Side-chain variation in a minibinder against a bacterial DsrE family protein

The binder covered a patch of a bacterial DsrE family protein where helix ends, their adjoining loops and a short stretch of strand come together. This surface mixes charged side chains and exposed backbone with nonpolar leucine and proline residues.

Target sequence: MSSKTALIITSDPSAPGEEAIGRAFNALAATLELDRAGDDVLVQFQGTGTRWPGVLNDPTHPLNGLFEAVRHTIKGASCGCAAQFGATETVQACGLPLLAENPVPGTTGLAGLKSLIDAGYTPVVY

Starting binder, 87 residues: GLKEAYEFVEKKFKKAYTTGDPDVYELARIFNRGKNLFERSGDEEDVEEALKKMEELIKKAKNPEILKELYKLVVEYYKKLIEEAKQ

A model of the two together, with the target as the first chain:
């Protein structure tokens, strides 16, 4: 029986230092590993992590090749998070869905955790 | 060859991603999972299950037309994948 894993990327690409890119790299590398094994894997961008798709979609970014290799695993980006952190347009330019499953008051809706758990995914946060 | 056939299908999915339709991404995930499982197992049941899941997704899709077009490409790719494995 194969696993069902949801990788939730929350690190901020605009943060100084190497921690955010290190987390994004490891999330995408783990996604590649699980995908190649035939496991059911998906990627979701939340919080300041909604800034990642625009950065990763740039063909000159060092992680672009890895991003493209796992692009089919991407469920989308949290809608209210993208709005809050100025990423709505760049997420849409990447062709990624804006997720609004959790109707949090004062937002345009957030990506849902319950929807992942109900679908049988083990969530892992990066 | 088989590499070029995969690249052709992948290119069509990449174009379809621009619609922002989450069902396109779901179809792509099912497709690649079926391919990866078959490549490890050699068991045609893995691609047959993937096709069944795609058909169910299309039946429930809000915009099934683009998914049906991609599905036809996936079916043709899976045929080549199986034929190459027999050789």
């Amino acid at each position: 029986m194969s696993s069902k894993t949801a990788l939730i990327i929350t690190s901020d690409p605009s943060a100084p230092g190497e921690e955010a890119i290190g987390r994004a790299f490891n999330a995408l590398a783990a996604t590649l590993e699980l995908d190649r094994a035939g496991d059911d894997v998906l990627v979701q961008f939340q919080g300041t992590g909604t800034r990642w798709p625009g950065v990763l979609n740039d063909p000159t970014h060092p992680l672009n090749g890895l991003f493209e290799a796992v692009r089919h695993t991407i469920k989308g980006a949290s809608c209210g998070c993208a709005a809050q952190f100025g990423a709505t347009e760049t997420v849409q330019a990447c062709g990624l869905p804006l997720l609004a499953e959790n109707p949090v008051p004062g937002t345009t809706g957030l990506a849902g955790l319950k929807s992942l758990i109900d679908a049988g995914y083990t969530p892992v946060v990066y | 060859g088989l590499k070029e056939a995969y690249e052709f299908v992948e290119k069509k999915f990449k174009k379809a991603y621009t619609t922002g339709d989450p069902d396109v991404y779901e179809l792509a995930r099912i497709f690649n999972r079926g391919k990866n499982l078959f490549e490890r197992s050699g068991d045609e049941e893995d691609v047959e299950e993937a096709l069944k899941k795609m058909e169910e997704l299309i039946k429930k899709a809000k915009n099934p037309e683009i998914l049906k077009e991609l599905y036809k490409l996936v079916v043709e790719y899976y045929k080549k994948l199986i034929e190459e494995a027999k050789q």

At the start, helix 2 of the binder lay across target residues D35 to L42, R71 to I74, L96 and P97, with helix 1 alongside near target R71. All structures and binding effects described here were computed, and however reasonable they seem, none was measured. Each trial applied one or more swaps to the best design so far, called the incumbent, and was judged against it.

Trial 1. R33K was predicted to be strongly deleterious. In helix 2, R33 had hydrogen-bonded to target S2 and the G38 backbone while lying against G38 and D40. The variant could not be placed reliably. Lysine keeps the charge, so arginine's reach or its branched hydrogen-bonding group probably mattered.

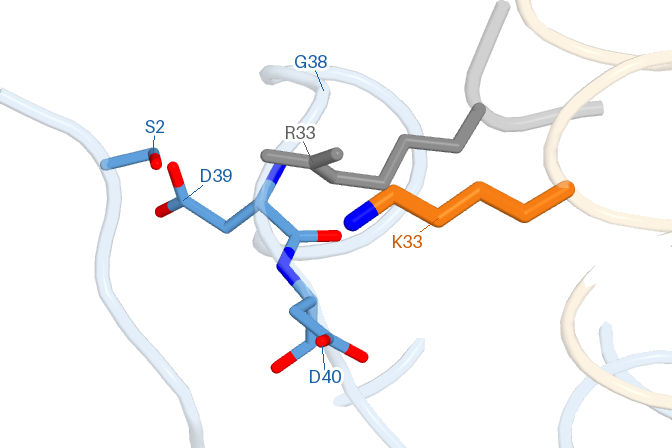
R33K, with the old side chain in gray, the new one in orange, and target S2, G38, D39 and D40 in blue. Throughout, dashed lines are the polar contacts of just the one model drawn; the text counts only contacts that most of the models share.

Trial 2. With G20W, predicted affinity decreased sharply. The glycine, in the loop between helices 1 and 2, had only grazed target G95 and P97. No dependable binding mode remained, perhaps because the large indole ring did not fit there.

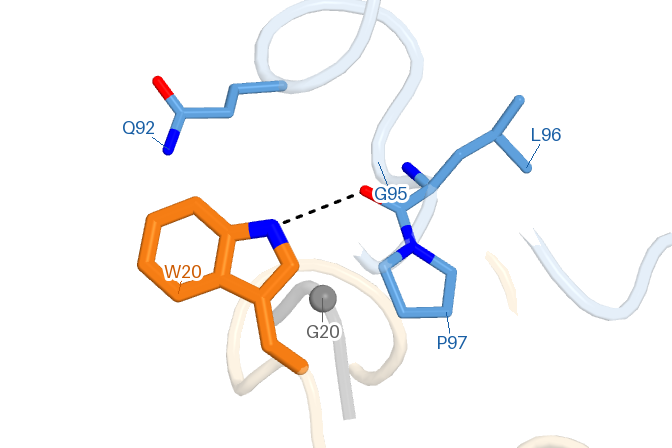
G20W beside target Q92, G95, L96 and P97.

Trial 3. R33Y caused a large decrease in predicted affinity. Arginine's hydrogen bonds to target S2 and G38 gave way to an uncertain interface. A rigid, uncharged ring is presumably a poor substitute beside the target's acidic D40.

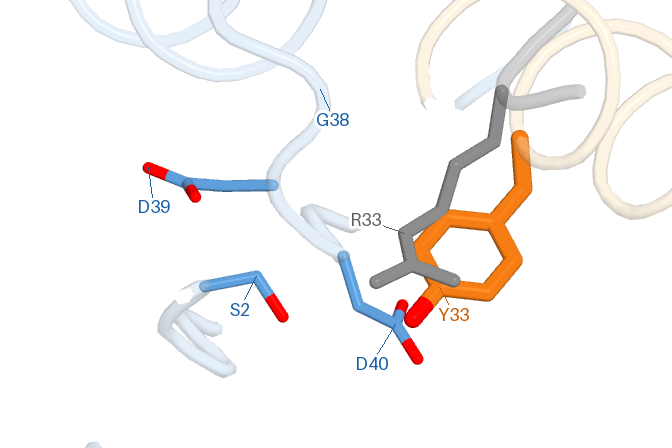
R33Y beside target S2, G38, D39 and D40.

Trial 4. K14E was predicted to be highly deleterious. Although K14 in helix 1 had merely brushed target E68, the variant had no well-defined placement. Reversing the charge may have turned attraction to that glutamate into repulsion, which needs no close packing.

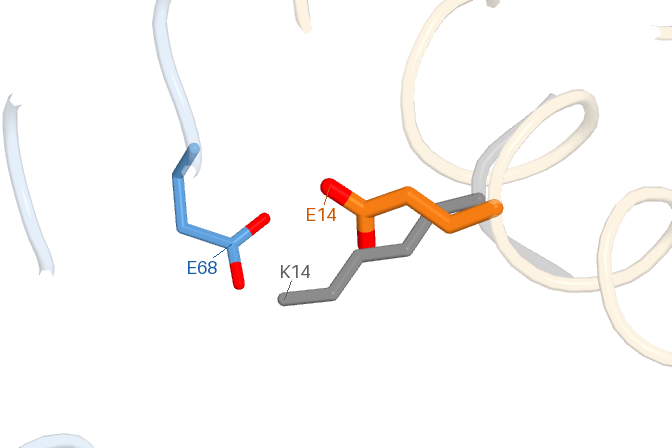
K14E near target E68.

Trial 5. Predicted affinity decreased steeply with Y17L. The tyrosine in helix 1 had rested against target R71, and with leucine the complex became uncertain. An aromatic ring offers arginine a broad, flat face, which leucine probably could not reproduce.

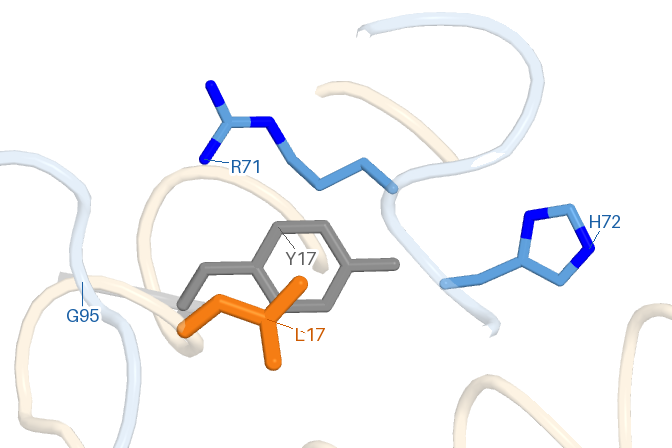
Y17L with target R71, H72 and G95.

Trial 6. R29P was predicted to be severely deleterious. R29 had formed a salt bridge with target D40 and leaned on L42, whereas the variant gave no trustworthy arrangement. Proline cannot make that bridge and, lacking a backbone amide hydrogen, may also have distorted helix 2.

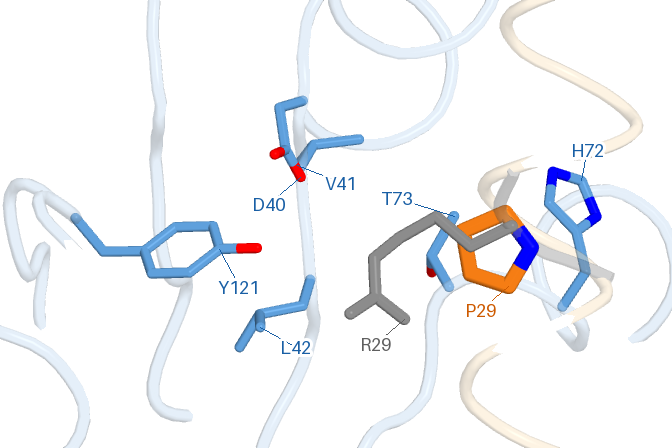
R29P laid onto the earlier pose, near target D40, L42, H72 and T73.

Trial 7. R40K + D46Y increased predicted affinity, and the pair entered the incumbent. In helix 2, R40 had packed against target A37, which lysine only skimmed. Position 46, in helix 3, made no lasting target contact before or after. These contacts did not explain the gain, and neither swap could be credited alone.

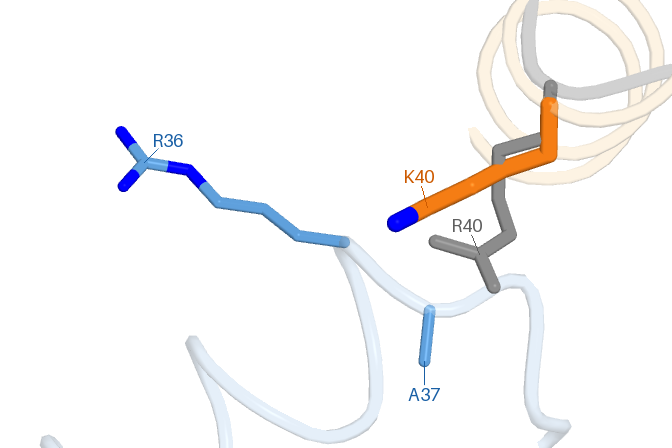
R40K beside target R36 and A37.

Trial 8. N32D + L37V was predicted to be strongly deleterious. These helix 2 positions had touched target H72 and G38, respectively, and the variant lacked a reliable fit. Aspartate added negative charge near an acidic surface, while valine is shorter than leucine and less suited to helices. Either could have been responsible.

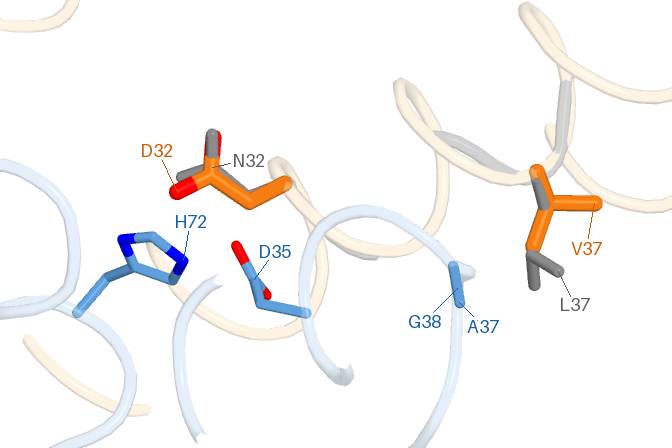
N32D + L37V laid onto the earlier pose, near target D35, A37, G38 and H72.

Trial 9. A28Y greatly decreased predicted affinity. The alanine in helix 2 had sat against target H72, and no convincing complex emerged with tyrosine. A space suited to a methyl group was probably too tight for a ring.

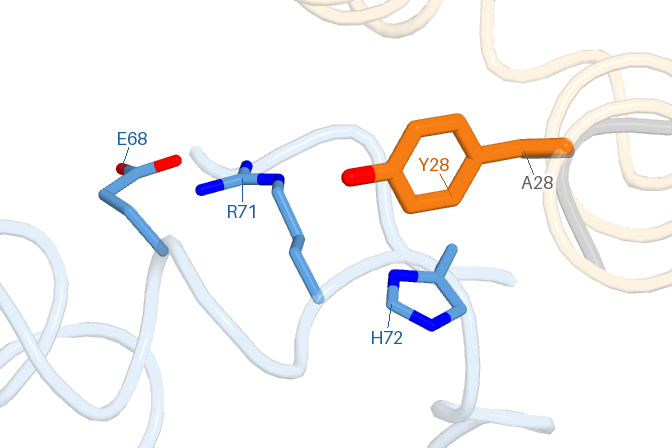
A28Y overlaid on the earlier pose, with target E68, R71 and H72.

Trial 10. For R29D, the predicted effect was highly deleterious. The incumbent's arginine had lain against target L42, but the variant's position was unresolved. Aspartate is probably too short to keep that contact and may have been repelled by target D40.

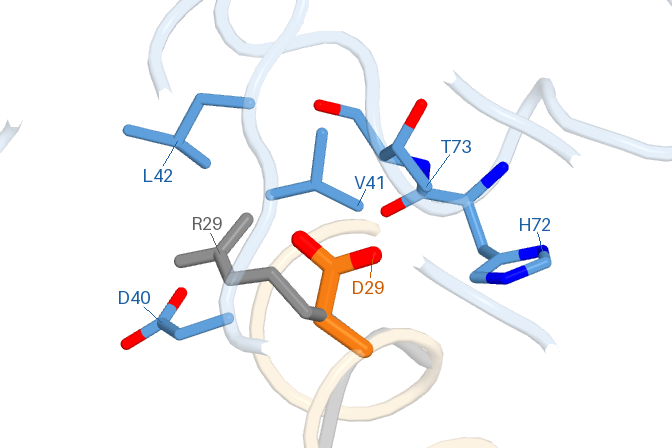
R29D overlaid on the earlier pose, with target D40, L42 and H72.

Trial 11. N32L was predicted to be beneficial and was carried forward. Like asparagine, leucine touched target H72. Binder Y17 and Y25 gained contact with that histidine as A28 lost it, and Y25 formed a hydrogen bond to the target's G95 backbone. Leucine favors helices more than asparagine does and may have helped helix 2 settle.

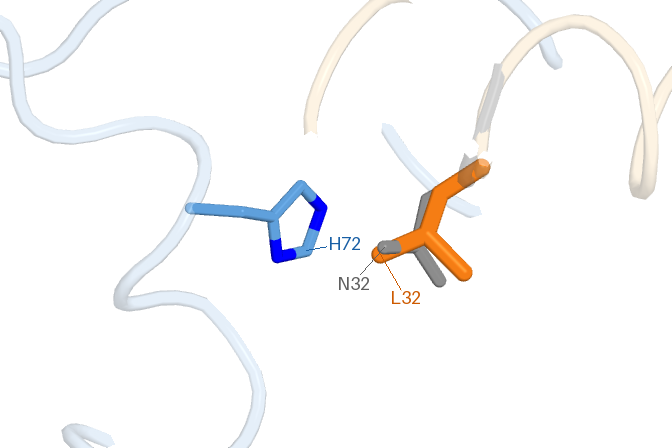
N32L against target H72.

Trial 12. G20A brought a steep decrease in predicted affinity. The loop glycine had lightly touched target G95 and P97, and with alanine the binder could not be positioned with confidence. Such light contacts did not explain so large an effect.

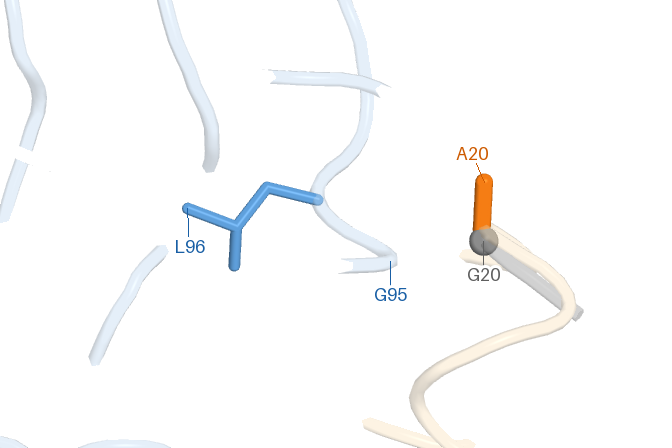
G20A laid onto the earlier pose, near target G95 and L96.

Trial 13. Predicted affinity increased with L32K, giving a new incumbent. Lysine kept the contact with target H72, and binder A28 regained its own. Lysine also suits helices and can pack through its hydrocarbon stem. Its charge may have complemented nearby target D35, although no salt bridge appeared.

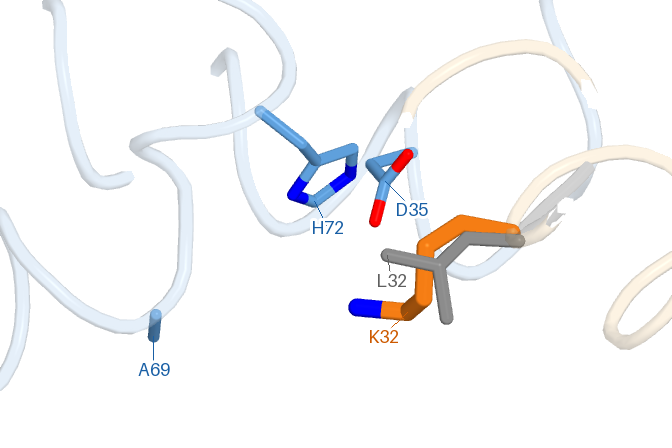
L32K with target D35, A69 and H72.

Trial 14. R29G was predicted to be severely deleterious. By now R29 lay against target L42, H72 and T73 and hydrogen-bonded to the backbone of H72 and I74. The variant had no clear binding mode, probably because glycine removed these side-chain interactions and loosened the helix.

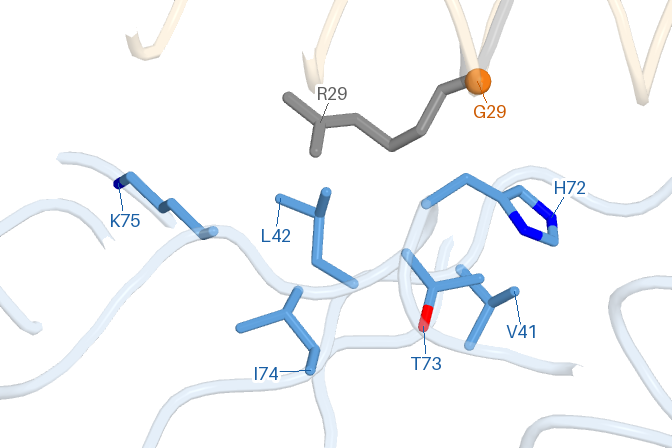
R29G overlaid on the earlier pose, with target L42, H72, T73 and I74.

Trial 15. Y17V decreased predicted affinity by a wide margin. The tyrosine had spanned target R71 and H72, and the valine variant found no reliable placement. As with leucine, a smaller aliphatic group seemed unable to replace the ring.

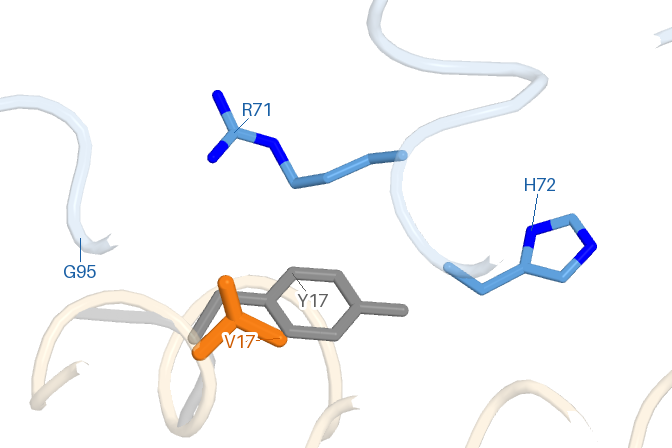
Y17V overlaid on the earlier pose, with target R71, H72 and G95.

Trial 16. G20A, applied to the incumbent carrying K32, was predicted to be beneficial and was retained. Where glycine had only grazed target G95 and P97, alanine packed against G95. The same swap had been strongly deleterious in the prediction for trial 12, and only L32K separated the two backgrounds. Lysine may have seated the binder so that the methyl group could be accommodated.

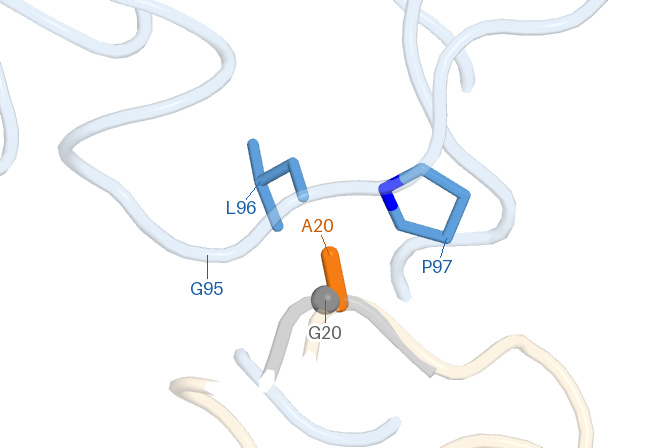
G20A beside target G95, L96 and P97.

Trial 17. With Y17L + Y25F, predicted affinity decreased sharply. L17 still touched target R71. In helix 2, F25 kept target H72, L96 and P97 and gained I74, but lost R71 and G95, including the backbone hydrogen bond. Binder R29 also lost its bond to the target's I74 backbone. The missing hydroxyl at position 25 was a plausible cause, but Y17L had fared badly alone, so the blame could not be apportioned.

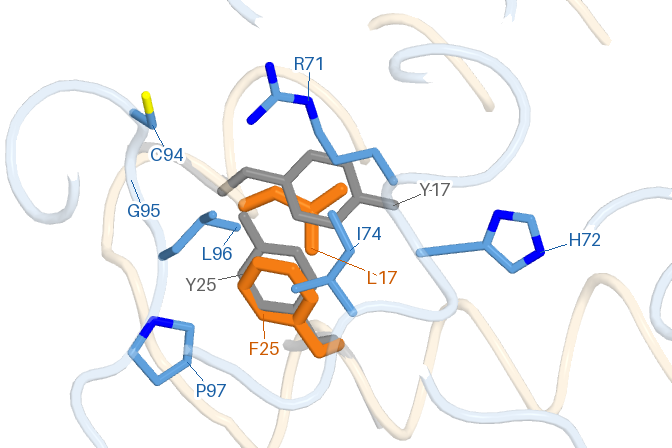
Y17L + Y25F with target R71, H72, I74, G95, L96 and P97.

Trial 18. K40R was predicted to be neutral, and the incumbent kept its lysine. A hydrogen bond to the target's A37 backbone was exchanged for packing against the same residue. This hinted that D46Y had contributed in trial 7, although the background had since changed.

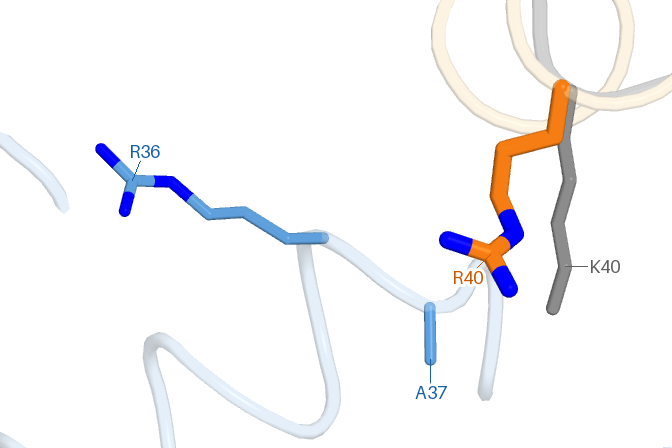
K40R beside target R36 and A37.

The best design was the incumbent from trial 16, which differed from the start by G20A + N32K + R40K + D46Y. Its predicted affinity was far higher than that of the start, and its interface was modelled with confidence.

Final binder: GLKEAYEFVEKKFKKAYTTADPDVYELARIFKRGKNLFEKSGDEEYVEEALKKMEELIKKAKNPEILKELYKLVVEYYKKLIEEAKQ

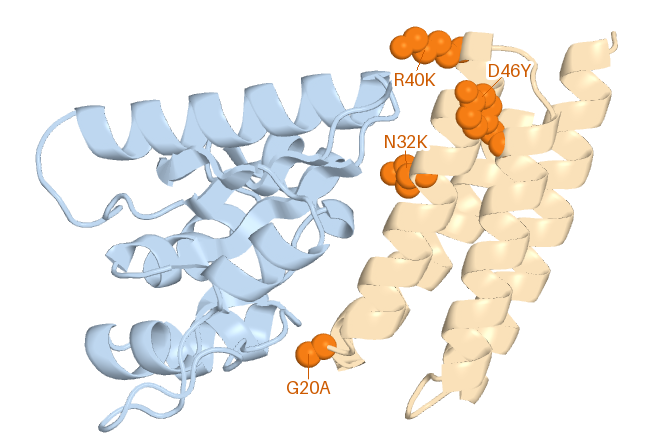
The final complex, with the target in pale blue, the binder in pale orange and the side chains that differ from the start as orange spheres.

Against this target, the predictions favor a helix that packs closely and donates hydrogen bonds to exposed backbone. At its center, they favor arginine at binder positions 29 and 33, the first reaching target L42 and H72 to I74, the second lying on G38 and D40. Tyrosine suits position 17, against target R71, and probably position 25, where it covers target L96 and P97 and bonds to the G95 backbone. Around target H72, the preference is for a small residue at 28 and a long, helix-forming one at 32, with lysine the best of those tried.

At the edges, lysine and arginine serve about equally at position 40, while alanine at 20 was favored only alongside K32. Binder P22, N36 and L37 complete the interface at target P97, D35 and G38, respectively, but none was varied alone. The predictions argue against acidic residues at 14 and 29, bulky rings at 20 and 28, aliphatic replacements for Y17, and giving up either central arginine, including for helix-breaking proline or glycine at 29.